A binder for this DNA-binding protein from Rhodobacterales faces a mixed chemical problem. The site is largely helical, with aromatic and aliphatic side chains lying beside charged and polar ones. Covering the oily groups can favor binding, but any charge buried along with them needs a partner to replace the water it loses.

Target sequence: MTAAATNLYLSVDQVALRYNVSKDSIWRWKRKGDFPAPVKLGGTTTRWRLADIEQWEVELACGFVASLSFEPDALMGR

The starting design is a three-helix minibinder of 67 residues: SEKIAEIYKEIYKKIRRYLKKKVGDDDAEMIERIAEIMIPIFIRRFAKSPDAKKYFEKIVKKLEDKD

Predicted complex (target, then binder):
């Protein structure tokens, strides 16, 4: 429903599908601490907020674009 | 064409290098899959800014000179 869609929550299966990896890979990424932290719904159900995942992806892309200003020759095939 | 593929290969290589700095290089699968997600995001943002447009034009010119 709309409330759930407004705050879309992804299961580990749905996150794994997004990145085309196994569920085990998603749990490994979480344990590393480099992937967005999940939330507990009802105290027991682990889910990822889609907004947190999308924001994390956008932030990585923005950081990459900024990094190009410091290394222009690397992409020109030096 | 093959020029377009070379552009994507160079961008992908650079994105992977950047990701290794950000999330570590101990999980090759993570690097590969996140890089694949980042490419379309980069292209959308890249096409909209003057700096990104100049950068894209330099890549295309370099590939044309290799012909």
């Amino acid at each position: 429903m709309t409330a759930a869609a407004t705050n879309l929550y992804l299961s580990v299966d749905q996150v794994a599908l997004r990145y085309n990896v196994s569920k085990d890979s998603i749990w490994r990424w979480k344990r590393k601490g480099d992937f967005p932290a999940p939330v507990k719904l009802g105290g027991t159900t682990t889910r990822w907020r889609l907004a947190d995942i999308e924001q994390w992806e956008v932030e990585l892309a923005c950081g990459f674009v900024a990094s190009l200003s410091f290394e222009p020759d690397a992409l020109m095939g030096r | 064409s093959e020029k377009i593929a070379e552009i994507y290969k160079e961008i992908y290589k650079k994105i992977r290098r950047y990701l290794k700095k950000k999330v570590g290089d101990d999980d090759a699968e993570m690097i590969e899959r996140i890089a694949e997600i980042m490419i379309p995001i980069f292209i959308r943002r890249f096409a909209k800014s003057p700096d990104a447009k100049k950068y894209f034009e330099k890549i295309v010119k370099k590939l044309e000179d290799k012909d």

Structures and binding outcomes here are all computational estimates, and none has been measured. Each step applies mutations to the parent, the best binder so far, and is judged against it.

## Step 1: helices 1 and 3

E10V/K14G/K58H is predicted to strengthen binding, and becomes the parent. The binder's Val10 and His58 both settle against target Met76, which the old residues hardly reached. Gly14 gives up the lysine's packing on target Phe64 and Leu68. Less charge beside this oily patch may help, though the mutations cannot be credited separately.

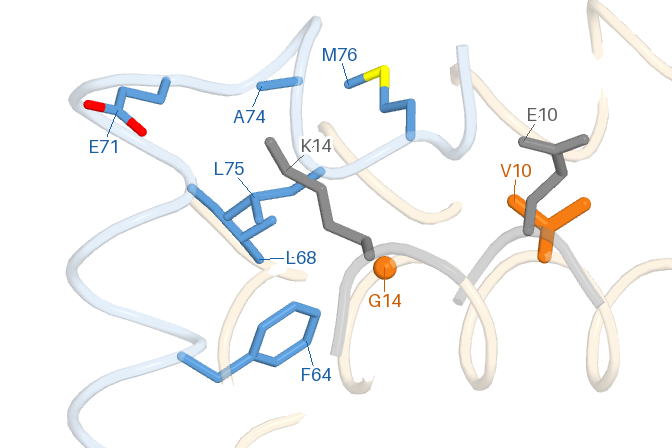
K14G and E10V near target Phe64, Leu68 and Met76, with old side chains gray, new ones orange and target residues blue. Throughout, dashed lines are the polar contacts of just the one model drawn; the text counts only contacts that most of the models share.

## Step 2: helices 1 and 2

With G14S/F42H, computed binding drops sharply. Binder Ser14 gains a hydrogen bond to the backbone of target Leu75, but His42 keeps only target Phe64, losing Val65. A polar ring probably suits this hydrophobic spot poorly. The parent stays.

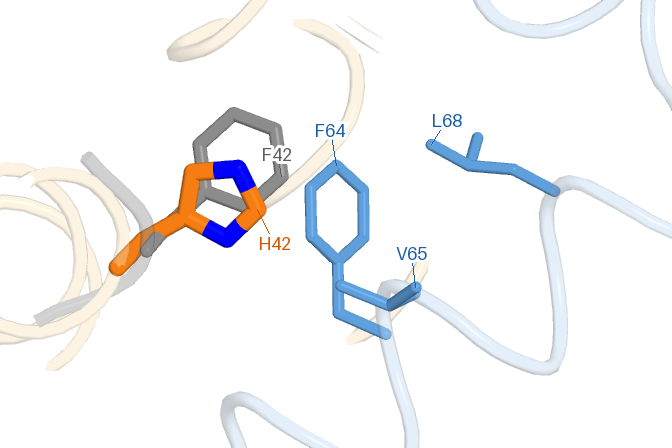
F42H beside target Phe64, Val65 and Leu68.

## Step 3: helix 2

F42Y/F46H is much less likely to bind, by the model, and is dropped. Binder Tyr42 retains the old contacts, while His46 keeps target Val65 but loses Ala61 and Cys62. Both mutations add polar atoms to a nonpolar surface, a plausible cost.

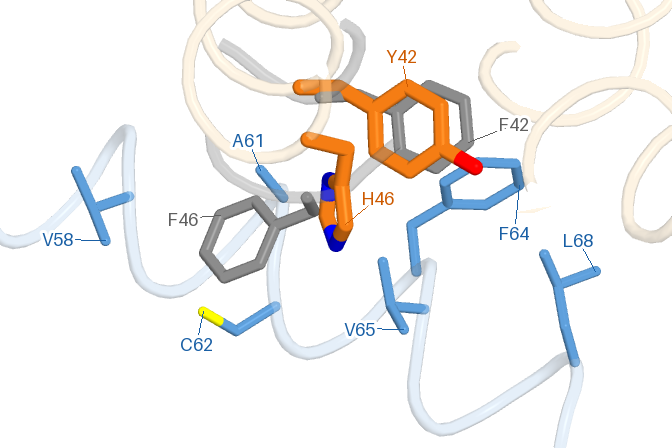
F46H and F42Y near target Ala61, Cys62, Phe64 and Val65.

## Step 4: helix 1

I15T/Y18D/K22R is predicted to weaken binding greatly, and no reliable pose emerges. In the parent, binder Ile15 and Tyr18 both cover target Phe64. Smaller polar replacements likely strip away that cover, so the parent stands.

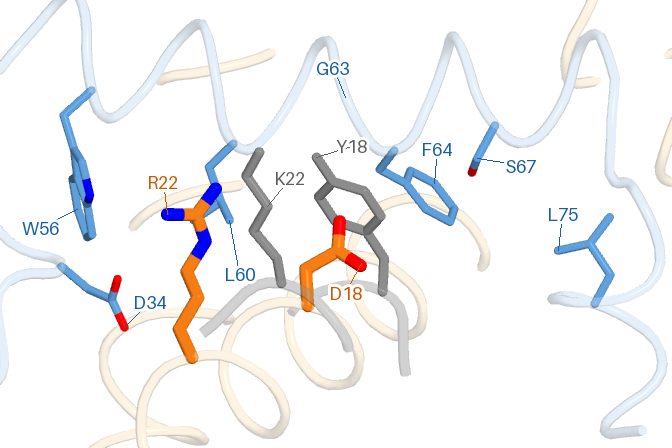
Y18D and K22R with target Leu60, Gly63, Phe64 and Ser67.

## Step 5: helices 1 and 3

Computed binding falls steeply for Y18Q/K21E/H58I, which is discarded. Binder Gln18 loses the ring's contacts with target Leu60 and Ser67, and Glu21 cannot keep the lysine's salt bridge to target Glu71. The pose shifts, and binder residue 58 trades target Met76 for Leu68.

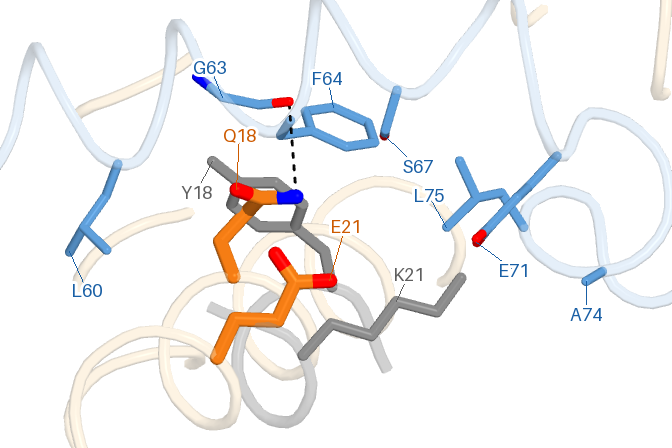
Y18Q and K21E near target Leu60, Phe64, Ser67 and Glu71.

## Step 6: all three helices

Y18F/E29D/D51K lowers computed binding and is not kept. Binder Phe18 preserves the tyrosine's contacts, and Lys51 hydrogen-bonds to the backbone of target Ala66. The clearest loss is at binder Asp29, apparently too short to keep the glutamate's bonds to target Ser25 and Arg28.

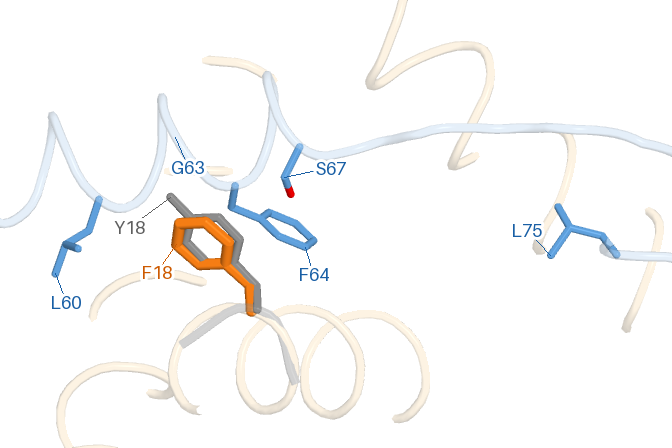
Y18F against target Leu60, Gly63, Phe64 and Ser67.

## Step 7: helices 1 and 2

By the model, K22Q/E29K/R45K is far less likely to bind. Binder Lys29 loses the links to target Ser25 and Arg28, as expected when a cation replaces an arginine's acidic partner. Binder Lys45 also moves from target Val58 to Cys62. The parent remains.

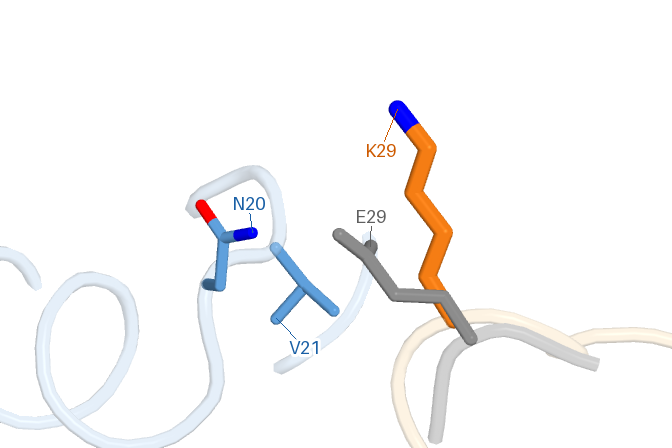
E29K near target Asn20 and Val21, with the parent laid onto the new pose.

## Step 8: helices 1 and 2 and their loop

I15T/D27Y/I37V sends computed binding far down, leaving no dependable pose, and is rejected. It removes the charge that pairs binder Asp27 with target Arg28. It also shortens the binder isoleucines resting on target Phe64 and Tyr19, so several causes are possible.

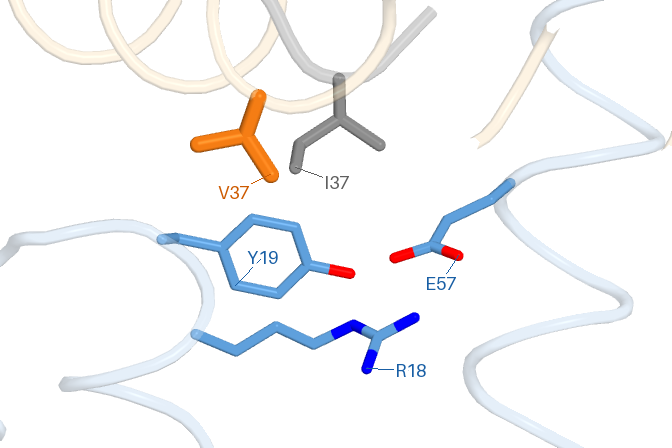
I37V beside target Arg18, Tyr19 and Glu57.

## Step 9: helices 1 and 2

For Y18F/M30F, computed binding goes up, making this the new parent. Binder Phe30 meets target Trp29, Asp34 and Trp56 as the methionine did, and a rigid ring may fit the tryptophans better. Binder Phe18 stays on target Phe64 but leaves Leu60. Y18F also appeared in the unsuccessful step 6, so its own contribution is uncertain.

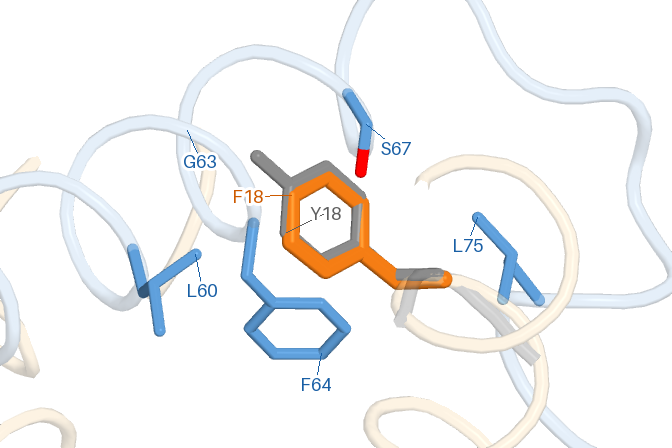
Y18F with target Leu60, Gly63, Phe64 and Ser67.

## Step 10: helices 1 and 2

I15L/V23R/R33E is predicted to weaken binding severely, with no credible pose, and is set aside. The binder's Ile15, Val23 and Arg33 had touched target Phe64, Asp34 and Val21, respectively. Changes of shape and charge arrive together, and the cause is unresolved.

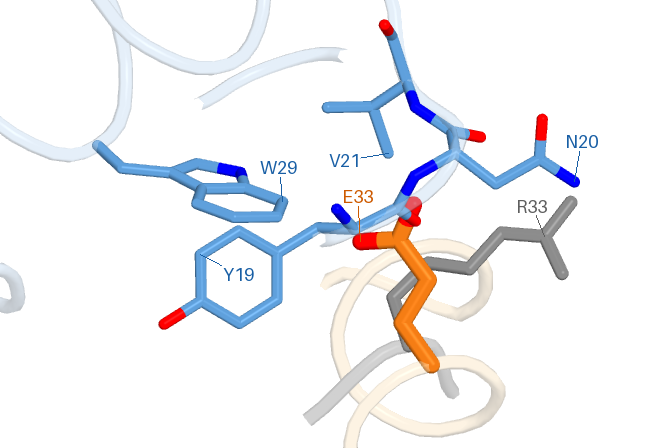
R33E near target Tyr19, Asn20 and Val21, with the variant laid onto the parent's pose.

## Step 11: helices 1 and 3

F18Y/K54T/Y55L is less likely to bind, by the model, so the parent holds. Binder Tyr18 touches the same residues as before. Binder Leu55, however, loses the ring's contacts with target Phe64, Leu68, Leu75 and Met76, suggesting that this position needs aromatic reach.

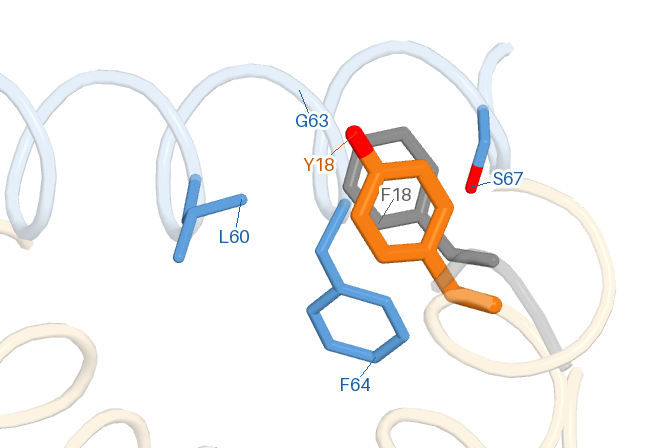
F18Y beside target Leu60, Gly63, Phe64 and Ser67.

## Step 12: the first loop and helix 2

Computed binding plunges with D26N/D27F/E29K, and the model finds no convincing pose. These mutations remove the binder's acidic cluster facing target Arg28 and Lys32, probably erasing the charge match there. They are not retained.

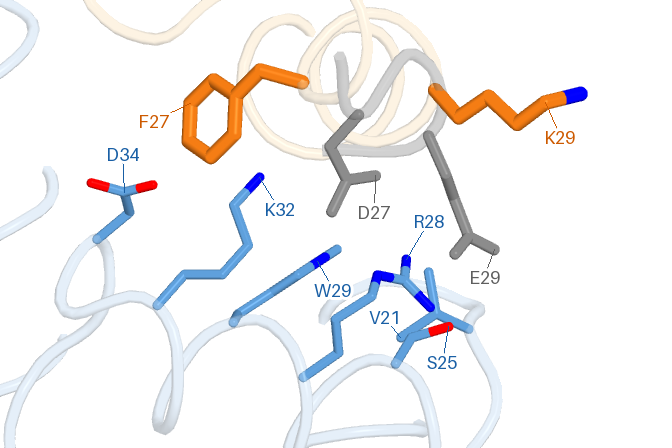
D27F and E29K near target Ser25, Arg28 and Lys32, with the variant laid onto the parent's pose.

## Step 13: helices 1 and 3

G14F/D51R/Y55F is predicted to strengthen binding and takes over as parent. Where glycine made only glancing contact, binder Phe14 lies against target Phe64, Leu75 and Arg78. Binder Arg51 adds contact with target Val65 and a hydrogen bond to Ser69. Binder Phe55 gives up target Met76 and a backbone hydrogen bond, but rests on Phe64, Leu68 and Leu75. Fuller hydrophobic coverage plausibly outweighs those losses.

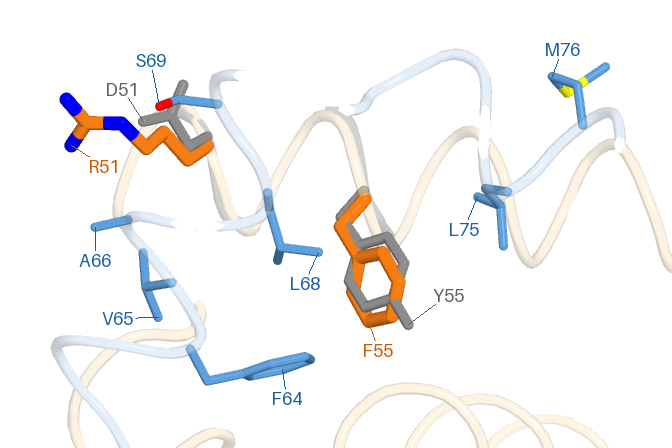
Y55F and D51R near target Phe64, Val65, Leu68, Ser69 and Leu75.

## Step 14: helices 1 and 2

R17H/M38Y is far less likely to bind, by the model, and gives no reliable pose. Binder Arg17 only grazed target Arg78, while Met38 sat on target Leu60. A rigid tyrosine may not fit where the flexible methionine did. The parent is unchanged.

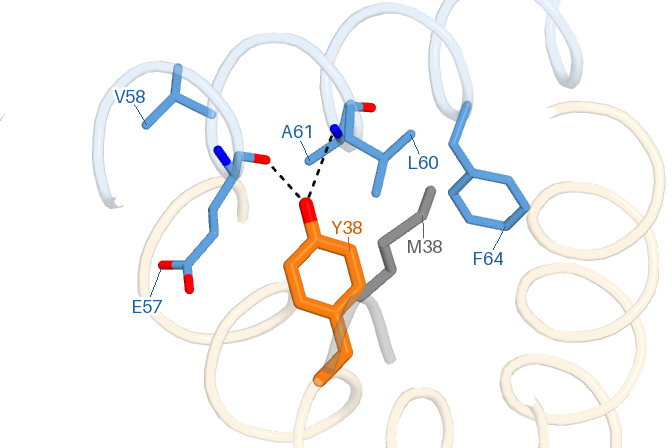
M38Y near target Glu57, Leu60, Ala61 and Phe64.

## Step 15: all three helices

K22G/R45K/F55Y brings a large fall in computed binding, with no trustworthy pose, and is dropped. Binder Gly22 removes a side chain that touched target Leu60 and may loosen helix 1. Earlier parents tolerated Tyr55, so its hydroxyl alone is not an obvious explanation.

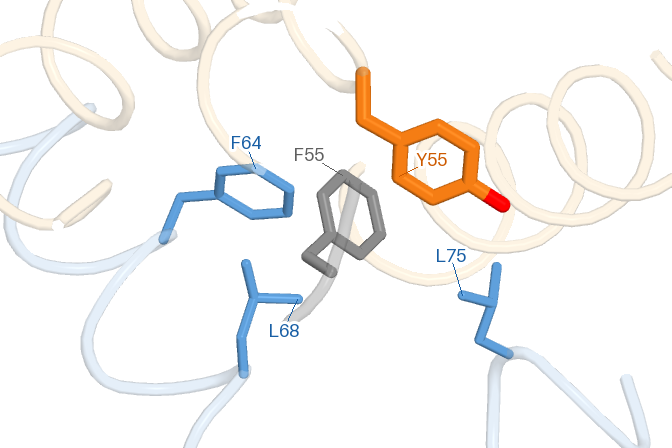
F55Y near target Phe64, Leu68 and Leu75, with the variant laid onto the parent's pose.

## Step 16: helix 2

F30S/R33E/R45K is predicted to weaken binding and is not adopted. Binder Ser30 still touches target Trp29 but loses Trp56 and Asp34, likely leaving the tryptophans poorly covered. Binder Glu33 shifts from target Val21 to Tyr19 and Asn20, while Lys45 keeps target Val58.

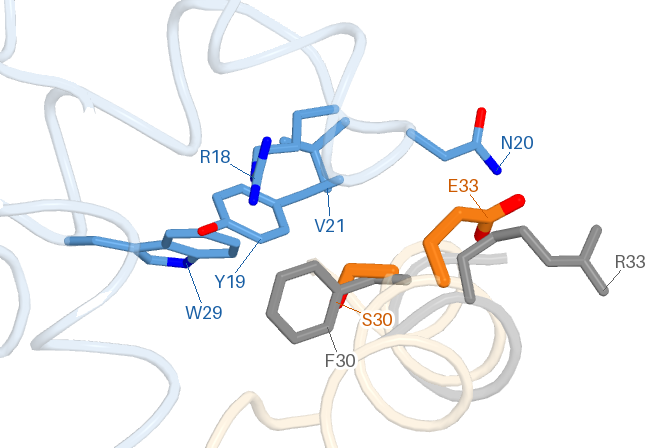
F30S and R33E near target Tyr19, Val21 and Trp29, with the parent laid onto the new pose.

## Step 17: helices 1 and 2

Under I15E/I34P, computed binding collapses and no pose is dependable. Binder Glu15 would bring a charge against target Phe64. Proline probably disrupts helix 2 just where binder Ile34 meets target Tyr19, Trp29 and Trp56. The parent stays.

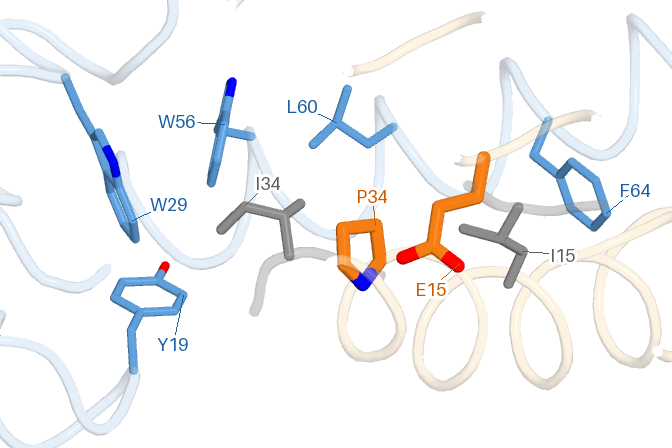
I34P and I15E near target Tyr19, Trp29, Trp56 and Phe64, with the variant laid onto the parent's pose.

## Step 18: helices 2 and 3

I37K/R51K leaves computed binding about the same, so the parent is kept. Binder Lys37 maintains contact with target Tyr19 and Glu57 but approaches the like charge of Arg18. Binder Lys51 exchanges the hydrogen bond with target Ser69 for one to the backbone of Ala66. Gains and losses may cancel.

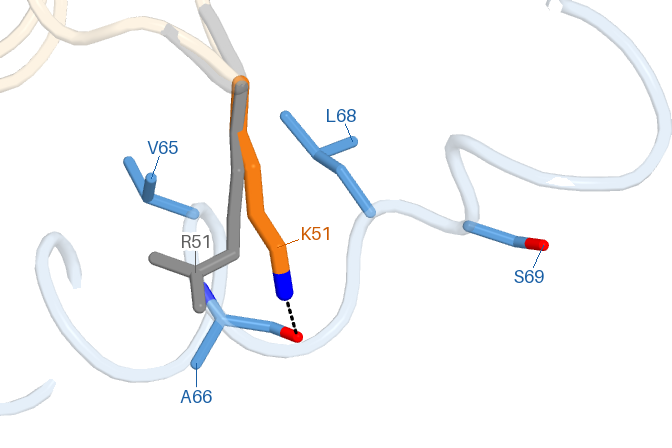
R51K beside target Val65, Ala66 and Ser69.

## The resulting design

The best design comes from step 13 and carries E10V/K14F/Y18F/M30F/D51R/Y55F/K58H relative to the start. It is predicted to bind far better, with a confidently modelled interface.

Final sequence: SEKIAEIYKVIYKFIRRFLKKKVGDDDAEFIERIAEIMIPIFIRRFAKSPRAKKFFEHIVKKLEDKD

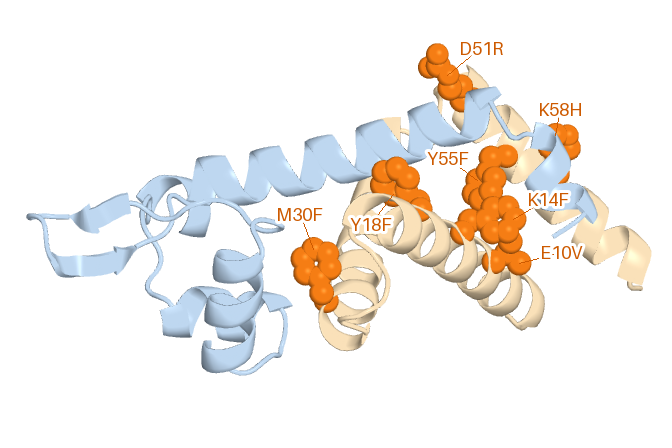
The final complex, with the target pale blue, the binder pale orange and side chains that differ from the start as orange spheres.

## What this target wants

Because mutations always came in groups, preferences at single positions are inferences. The predictions favor hydrophobic, mostly aromatic cover around target Phe64, supplied by binder Phe14, Ile15, Phe18, Phe42 and Phe55, with Phe46 on neighboring Val65. Every variant that replaces binder Ile15 loses a reliable pose. A second patch, target Tyr19, Trp29 and Trp56, suits bulky nonpolar residues such as binder Phe30 and Ile34.

Around these patches, the model favors matched charges: binder Asp26, Asp27 and Glu29 facing target Arg28 and Lys32, and binder Lys21 facing target Glu71. Binder position 51 accommodates arginine or lysine. The predictions argue against small or polar replacements on the hydrophobic patches, a bulky ring at binder position 38, shortening or neutralizing the acidic cluster, and proline within helix 2.